Student: The target is a PIN domain-containing protein from Sutterella. Its helical surface mixes greasy leucines and alanines with glutamates and arginines, so how does a binder cover the former while accommodating the latter?

The target sequence is: MPLTERLSSRVAAEALALAGSEPRGVPAVIDTNVVLDLIYWEDPHSEDLRRALEEGRIHALRSGEAVMELAEVLSRPAFTGDEDEAARLAALWCSMSVPVDEEKIREAADIITVQCRDPLDQKFFTLTLAGGAKLLVSKDKLVLKAGRKMKRYGACAFRPEETAARLDALS

The starting minibinder, 85 residues long, is: PPPPPSAPLTFRGVLQRVLRRFLRLRRRRRAGPDEDQEVFAEAAAEEARRLRDPELRAFAELLLPLSRDEEFFRAFMRHFFGVRA

Co-folded model of the target and the binder:
């Protein structure tokens, strides 16, 4: 069997196995605006966060509600203006993140005591509790403010540019 | 305890970079499904050129010949982007 054929089969098997592999690193919740910075704007302030994801030092959690919000925002004229492209970008995010069981999310919503003033952002707090995330990443002042209270659940809220320092502190 | 050392880039990380570049190139060129295999191959080649680790680079480079197998490419894209990849 030719060497190229053997190597191609190995790479195919590895690519599929990696797509289905268990996530590594510290579980994190990342709000929609920061996800946009990671996958659409490629904002340099999010570079440390992107690298931490790529290096397996953290893994992102997702919920159905958060993915739907991401797809909706991506479909707007200010972004893609194209529902198919928005869906592809949302799918990229799903390939970079791990779903949390929706029943766990509903249970967390029933017991969570931390409330964000912006109700549209509450889903990230619920997801943080439901998935046992240690990190909640946001640029939003209201999320960061309410996020201080997430310490009662073992999580901390911080800005994307603080990722390296926060991971070093956890180590 | 001392902080753990920084983790090296992983095979999963390389795959994420290739997929992200693929979508970026696709968007900038307004490419359609007929161009997807070529755009993907270009994304894989560019990411391979950026990698110093020989094993990671070989992984990215080998995505090129795999992307030219239409059955494999469709299954691969369906896995990452759903039924209409």
């Amino acid at each position: 069997m030719p060497l190229t054929e053997r190597l191609s089969s190995r790479v195919a098997a590895e690519a599929l196995a990696l797509a289905g592999s268990e996530p590594r690193g510290v579980p994190a919740v990342i709000d929609t605006n920061v996800v946009l910075d990671l996958i659409y704007w490629e904002d340099p302030h999010s570079e440390d966060l992107r690298r931490a994801l790529e290096e397996g030092r953290i893994h992102a959690l997702r919920s159905g509600e958060a993915v739907m919000e991401l797809a909706e925002v991506l479909s707007r004229p200010a972004f893609t203006g194209d529902e198919d492209e928005a869906a592809r970008l949302a799918a990229l995010w799903c390939s970079m993140s791990v779903p949390v069981d929706e029943e766990k999310i509903r249970e967390a919503a029933d017991i969570i005591t931390v409330q964000c003033r912006d109700p549209l952002d509450q889903k990230f707090f619920t997801l943080t509790l439901a998935g046992g995330a240690k990190l909640l990443v946001s640029k939003d002042k209201l999320v960061l403010k309410a996020g201080r209270k997430m310490k009662r659940y073992g999580a901390c809220a911080f800005r994307p540019e603080e990722t390296a320092a926060r991971l070093d502190a956890l180590s | 305890p001392p902080p753990p050392p920084s983790a090296p880039l992983t095979f999963r990380g390389v795959l994420q970079r290739v997929l992200r570049r693929f979508l970026r190139l696709r968007r900038r060129r307004r490419a359609g499904p007929d161009e997807d295999q070529e755009v993907f191959a270009e994304a894989a080649a560019e990411e391979a050129r950026r990698l110093r680790d020989p094993e990671l680079r070989a992984f990215a480079e080998l995505l090129l010949p795999l992307s030219r197998d239409e059955e494999f490419f469709r299954a691969f894209m369906r896995h990452f982007f759903g039924v209409r990849a």

Tutor: We can judge each mutant against the working design, the best so far. Every structure and binding effect here is computed, not measured.

Student: Before I adopt F11R/R17P, does it hurt binding?

Tutor: Yes, predicted binding suffers. Neither this mutant nor the start has a reliable pose, so contacts cannot say why, though proline may disturb the binder's first helix.

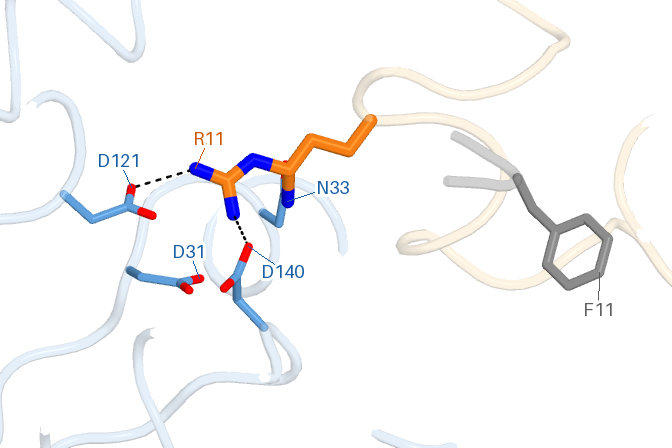
F11R near target Asp31, Asn33, Asp121 and Asp140, with the old binder laid onto the new pose (old side chain gray, new orange, target residues blue). Each close-up shows one of several predicted models, with close polar atoms joined by dashes; the text follows the consensus of the predictions, so the two can differ.

Student: Does Q16W/E70R push affinity up or down?

Tutor: Up, by prediction, and this becomes the working design. A definite pose appears, with binder Trp16, in helix 1, lying against target Leu53, Glu54, Ser95 and Met96 and hydrogen-bonding to the Ser95 backbone. Binder Arg70, in helix 4, finds no lasting partner. That suggests the tryptophan matters more, though the two arrive together.

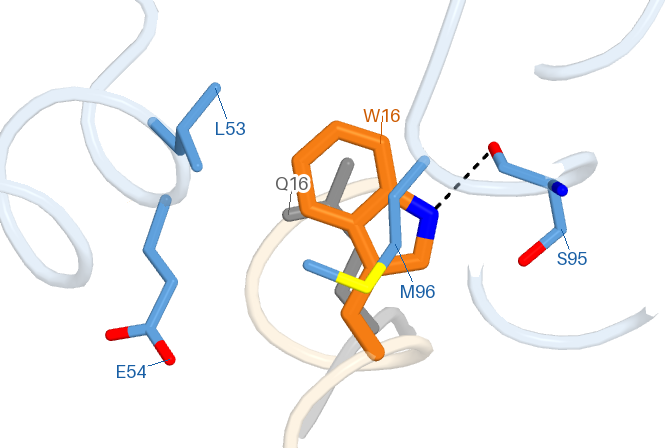
Q16W with target Leu53, Glu54, Ser95 and Met96.

Student: Tell me plainly whether A75P/F80Q helps or harms.

Tutor: It helps in the model, and both substitutions stay. In binder helix 4, position 75 has no steady contact either way, while Gln80 only grazes target Ala91 and Ser95, where Phe80 rested on Ser95. These contacts don't explain the gain.

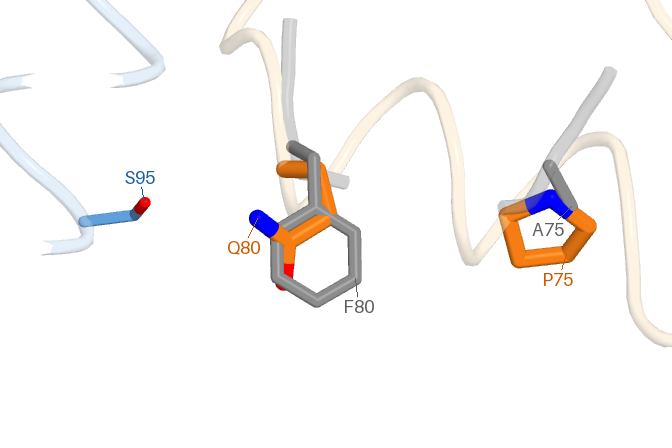
F80Q and A75P with target Ser95.

Student: Describe the consequence of L9P/W16F/L23I.

Tutor: Decline, predicted to be steep, with no dependable pose left. Binder Leu9, in the opening loop, had touched target Glu54, and Leu23, in helix 1, had met target Arg88, Leu89 and Leu92. Phenylalanine also cannot supply Trp16's hydrogen bond. Any of the three could contribute.

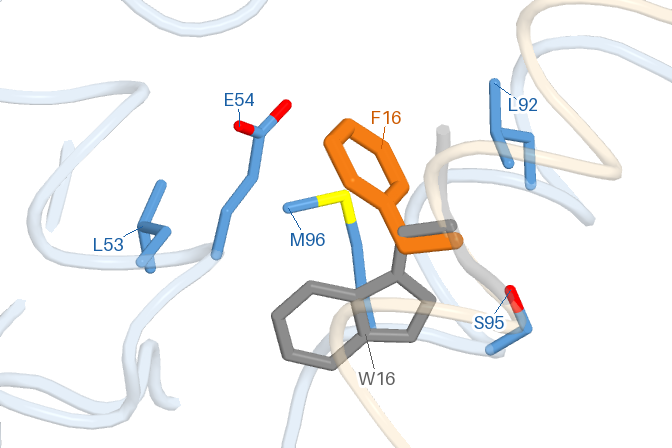
W16F with target Leu53, Glu54, Leu92, Ser95 and Met96.

Student: Does L62A represent an improvement?

Tutor: Yes, a predicted improvement, and it is carried forward. Binder Leu62, in helix 3, touched target Val11, whereas alanine makes no persistent contact in this mutant. Perhaps the smaller side chain lets its neighbors settle more comfortably.

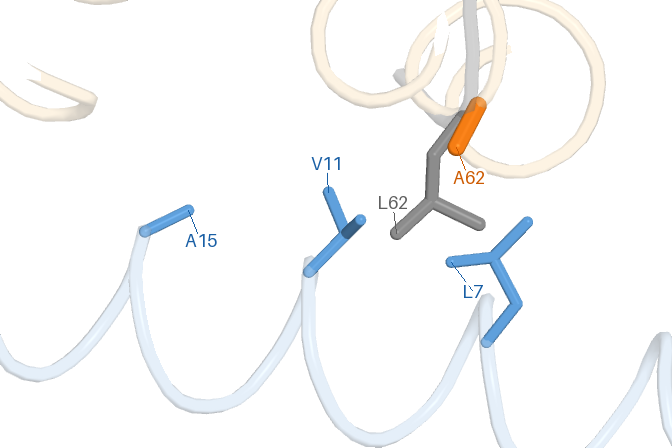
L62A with target Leu7, Val11 and Ala15.

Student: Before I order L66F, does it hurt binding?

Tutor: Yes, binding is expected to suffer. In binder helix 3, phenylalanine keeps leucine's contact with target Ala12 and adds Ser9. The ring may be too bulky here, so touching more need not mean fitting better.

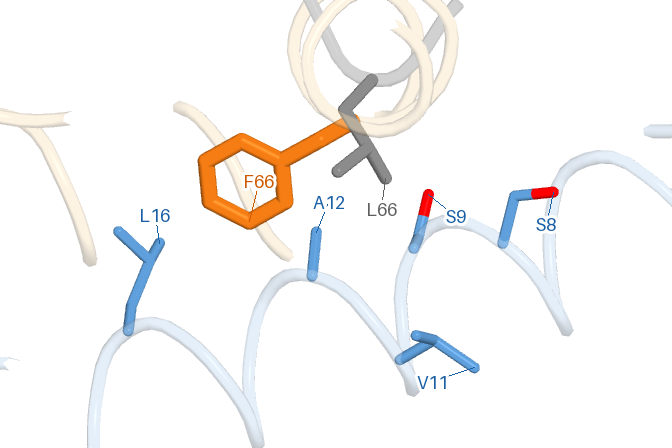
L66F with target Ser8, Ser9, Val11, Ala12 and Leu16.

Student: Which way does R20P/R27Y move affinity?

Tutor: Sharply down in the prediction, and the pose becomes uncertain. Binder Arg20 and Arg27, both in helix 1, formed salt bridges with target Glu54 and Glu85, respectively. Both charges disappear, and a mid-helix proline probably adds distortion.

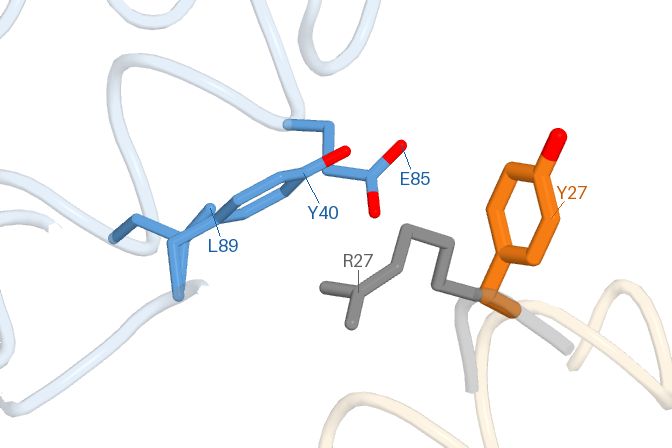
R27Y with target Tyr40, Glu85 and Leu89, the mutant laid onto the earlier design's pose.

Student: Does P4V/H79K help or harm?

Tutor: It harms predicted binding. Binder position 4, in the loop, touches target Asp168 as either residue, and position 79, in helix 4, has no stable partner before or after. The contacts leave the loss unexplained.

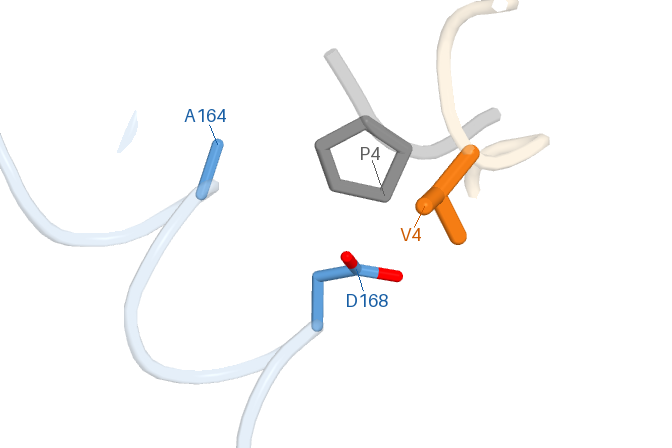
P4V with target Ala164 and Asp168.

Student: Give me a verdict on L9A/F72M.

Tutor: Decline, and a large one as modelled. Binder Ala9 only brushes target Glu54 and Glu55, where leucine sat against Glu54. In helix 4, Met72 gives up phenylalanine's contact with target Leu16 and scarcely reaches Ala12. Binder Thr10 also loses its backbone pairing with target Glu54, suggesting that the loop loosens.

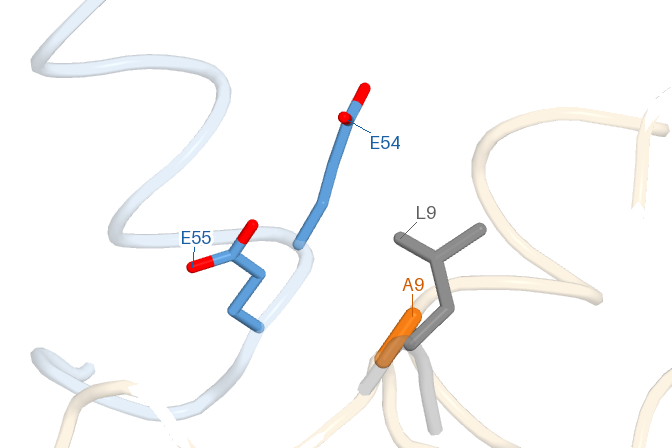
L9A with target Glu54 and Glu55.

Student: Is T10Q an improvement?

Tutor: No, a severe predicted regression. Binder Thr10 hydrogen-bonded to the target's Glu54 backbone through both backbone and side chain, and leaned on Glu55. Glutamine holds none of this, binder Leu9 leaves Glu54, and the pose shifts. Threonine's short reach and hydroxyl seem suited to pinning this loop.

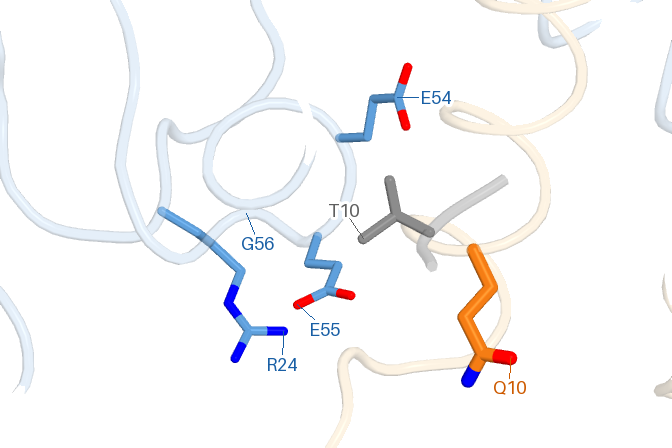
T10Q with target Arg24, Glu54, Glu55 and Gly56.

Student: If I pick R24L/F81Y, does binding suffer?

Tutor: Yes, badly, the model says. Binder Arg24, in helix 1, had a salt bridge with target Glu42 that leucine cannot make. In helix 4, Phe81 lay against target Arg88, while Tyr81 merely skims Met68 and Ala87 in a displaced pose. The blame can't be divided.

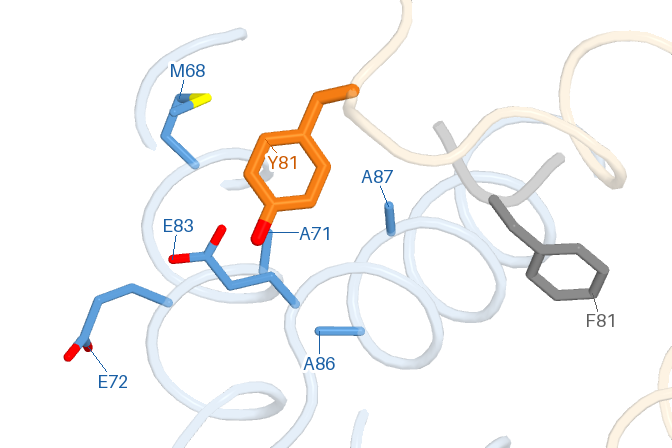
F81Y with target Met68, Ala71, Glu72 and Ala87, the old binder laid onto the new pose.

Student: I'd welcome your opinion on S6P/W16F: up or down?

Tutor: Far down in computed affinity. Binder position 6, in the loop, hardly meets target Glu55 either way. Phe16 finds hydrophobic partners in target Ile39, Leu92 and Met96, but lacks tryptophan's contacts with Leu53 and Glu54 and its hydrogen bond to Ser95. That looks the likelier cause.

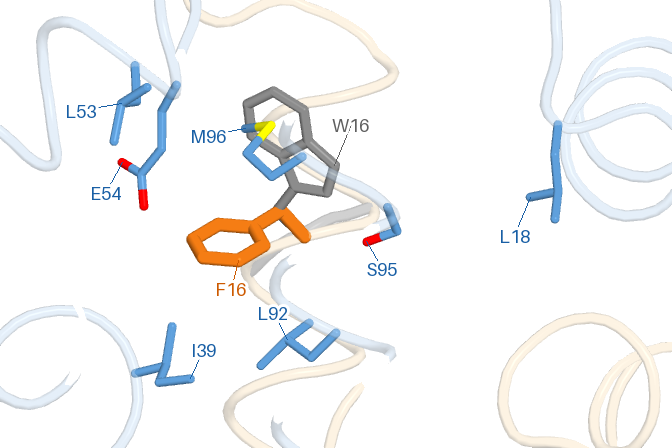
W16F with target Ile39, Leu53, Glu54, Leu92, Ser95 and Met96.

Student: Plainly, does W16H help or harm?

Tutor: It greatly harms predicted binding. Binder His16 retains the hydrogen bond to target Ser95 and the contact with Met96, but no longer reaches Leu53 or Glu54. This isolates the position, and implies that the hydrogen bond is insufficient without tryptophan's broad hydrophobic ring.

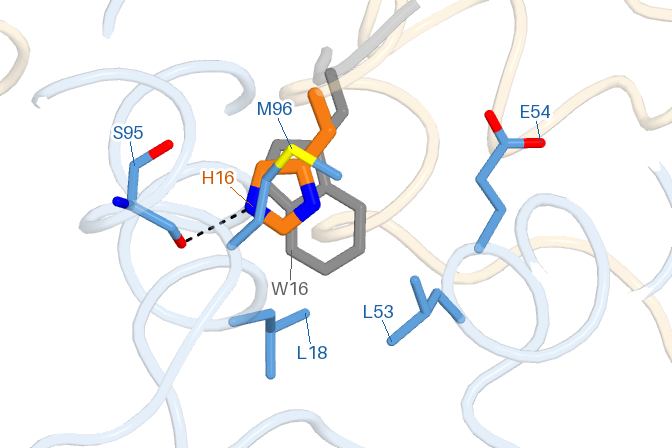
W16H with target Leu18, Leu53, Glu54, Ser95 and Met96.

Student: Sum up R24L/F72P.

Tutor: Decline, according to the prediction. The salt bridge to target Glu42 goes again, and binder Pro72 touches target Ser8 where phenylalanine covered Leu16. Proline may also strain helix 4, so either substitution could be responsible.

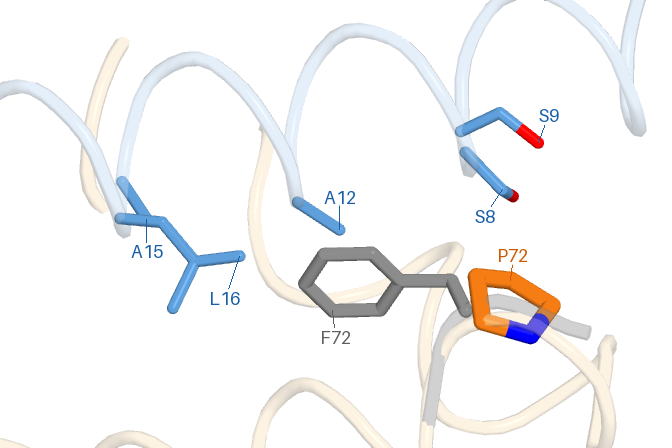
F72P with target Ser8, Ala12, Ala15 and Leu16.

Student: Does L15I/R24K improve binding?

Tutor: No, it is a predicted regression. In binder helix 1, Ile15 gains contacts with target Ala15 and Leu18 that leucine lacked, and Lys24 preserves the bridge to Glu42. The contacts offer no reason, though isoleucine's branching suits helices less well.

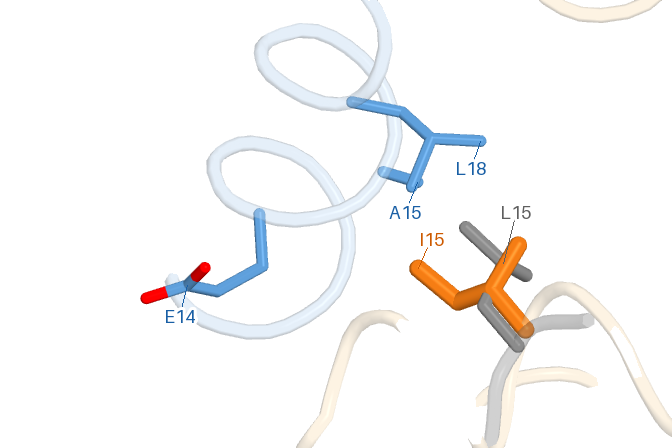
L15I with target Glu14, Ala15 and Leu18.

Student: Before I commit to R12Y/F59M, does it hurt?

Tutor: Yes, predicted binding suffers heavily, and no convincing pose remains. Binder Arg12, in helix 1, lightly touched target Leu18, Ser21, Glu22, Pro23 and Ser95, while Phe59, in helix 3, just reached Val11. Such faint contacts don't identify a culprit, nor do they guarantee that a residue is expendable.

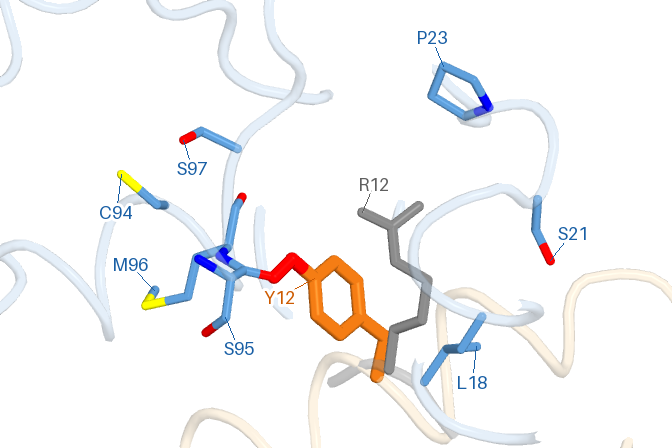
R12Y with target Leu18, Ser21, Pro23, Ser95 and Met96.

Student: Does S6D/P8G/H79V send affinity up or down?

Tutor: Up, as computed, and all three join the working design. Binder Val79 settles against target Ala19, where histidine had no regular contact, a plausible match of small nonpolar groups. In the loop, Asp6 drifts from target Glu55 while Gly8 still grazes it. Binder Pro5 gains a backbone hydrogen bond to target Arg51, and binder Arg12 bonds to the target's Ser95 backbone. No single substitution can claim the credit.

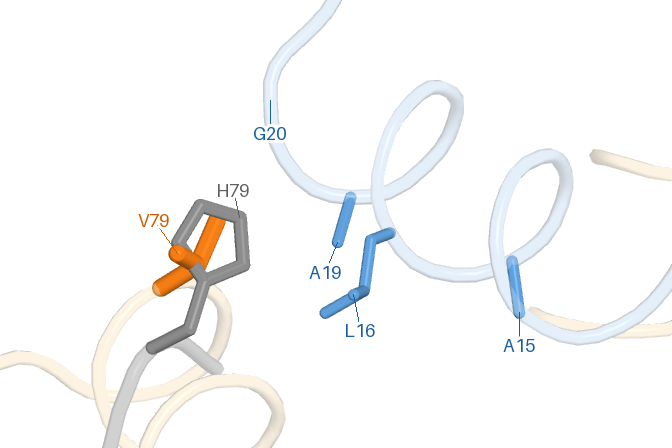
H79V with target Ala15, Leu16, Ala19 and Gly20.

Student: Tell me whether R27E/F81M helps or harms.

Tutor: It harms modelled binding. Binder Glu27 puts a negative charge beside target Glu85, where arginine made a salt bridge, so repulsion is a reasonable suspect. But binder Met81 also trades phenylalanine's contact with target Arg88 for Ala91 and Leu92, and binder Arg12 loses its bond to Ser95.

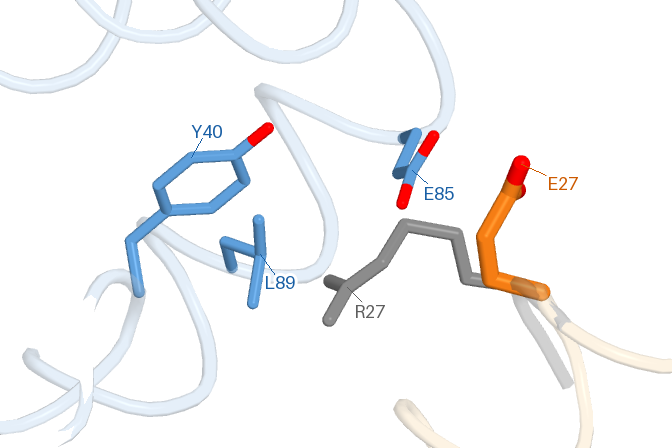
R27E with target Tyr40, Glu85 and Leu89.

Student: Which design comes out best overall?

Tutor: The one carrying S6D/P8G/Q16W/L62A/E70R/A75P/H79V/F80Q. It is predicted to bind far better than the start, with a confidently modelled interface.

Its sequence is: PPPPPDAGLTFRGVLWRVLRRFLRLRRRRRAGPDEDQEVFAEAAAEEARRLRDPELRAFAEALLPLSRDREFFRPFMRVQFGVRA

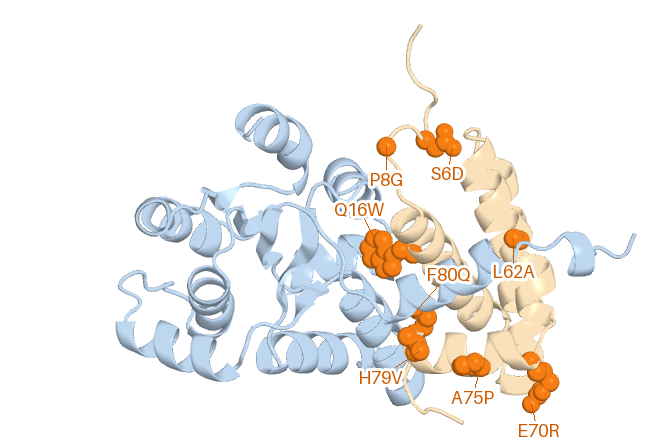
The whole final complex, with the target pale blue, the binder pale orange and side chains that differ from the start as orange spheres.

Student: So what does this target want from a binder?

Tutor: The predictions favor tryptophan at binder position 16, combining a broad ring with a hydrogen-bond donor. In the final model it sits among target Ile39, Leu53, Glu54, Leu92, Trp93 and Met96, now bonding to the Leu92 backbone. Binder Leu23 extends the hydrophobic contact, while Leu9 and Thr10 hold the loop against target Glu54.

Around that, they favor arginines facing acids: binder Arg17 and Arg20 with target Glu54, Arg24 with Glu42, and Arg27 with Glu85. Binder Arg12 supplies hydrogen bonds to the target backbone.

Along the target helix from Val11 to Ala19, they favor nonpolar binder side chains of suitable size: small Ala62 and Val79, medium Leu66, and phenylalanines at 59, 72 and 76. Binder Phe81 rests on target Arg88.

They disfavor a smaller ring at binder position 16, glutamine at 10, and extra bulk at 62 or 66. Less certainly, since those substitutions come in combinations, they also disfavor prolines within helix 1 and replacing the interface arginines.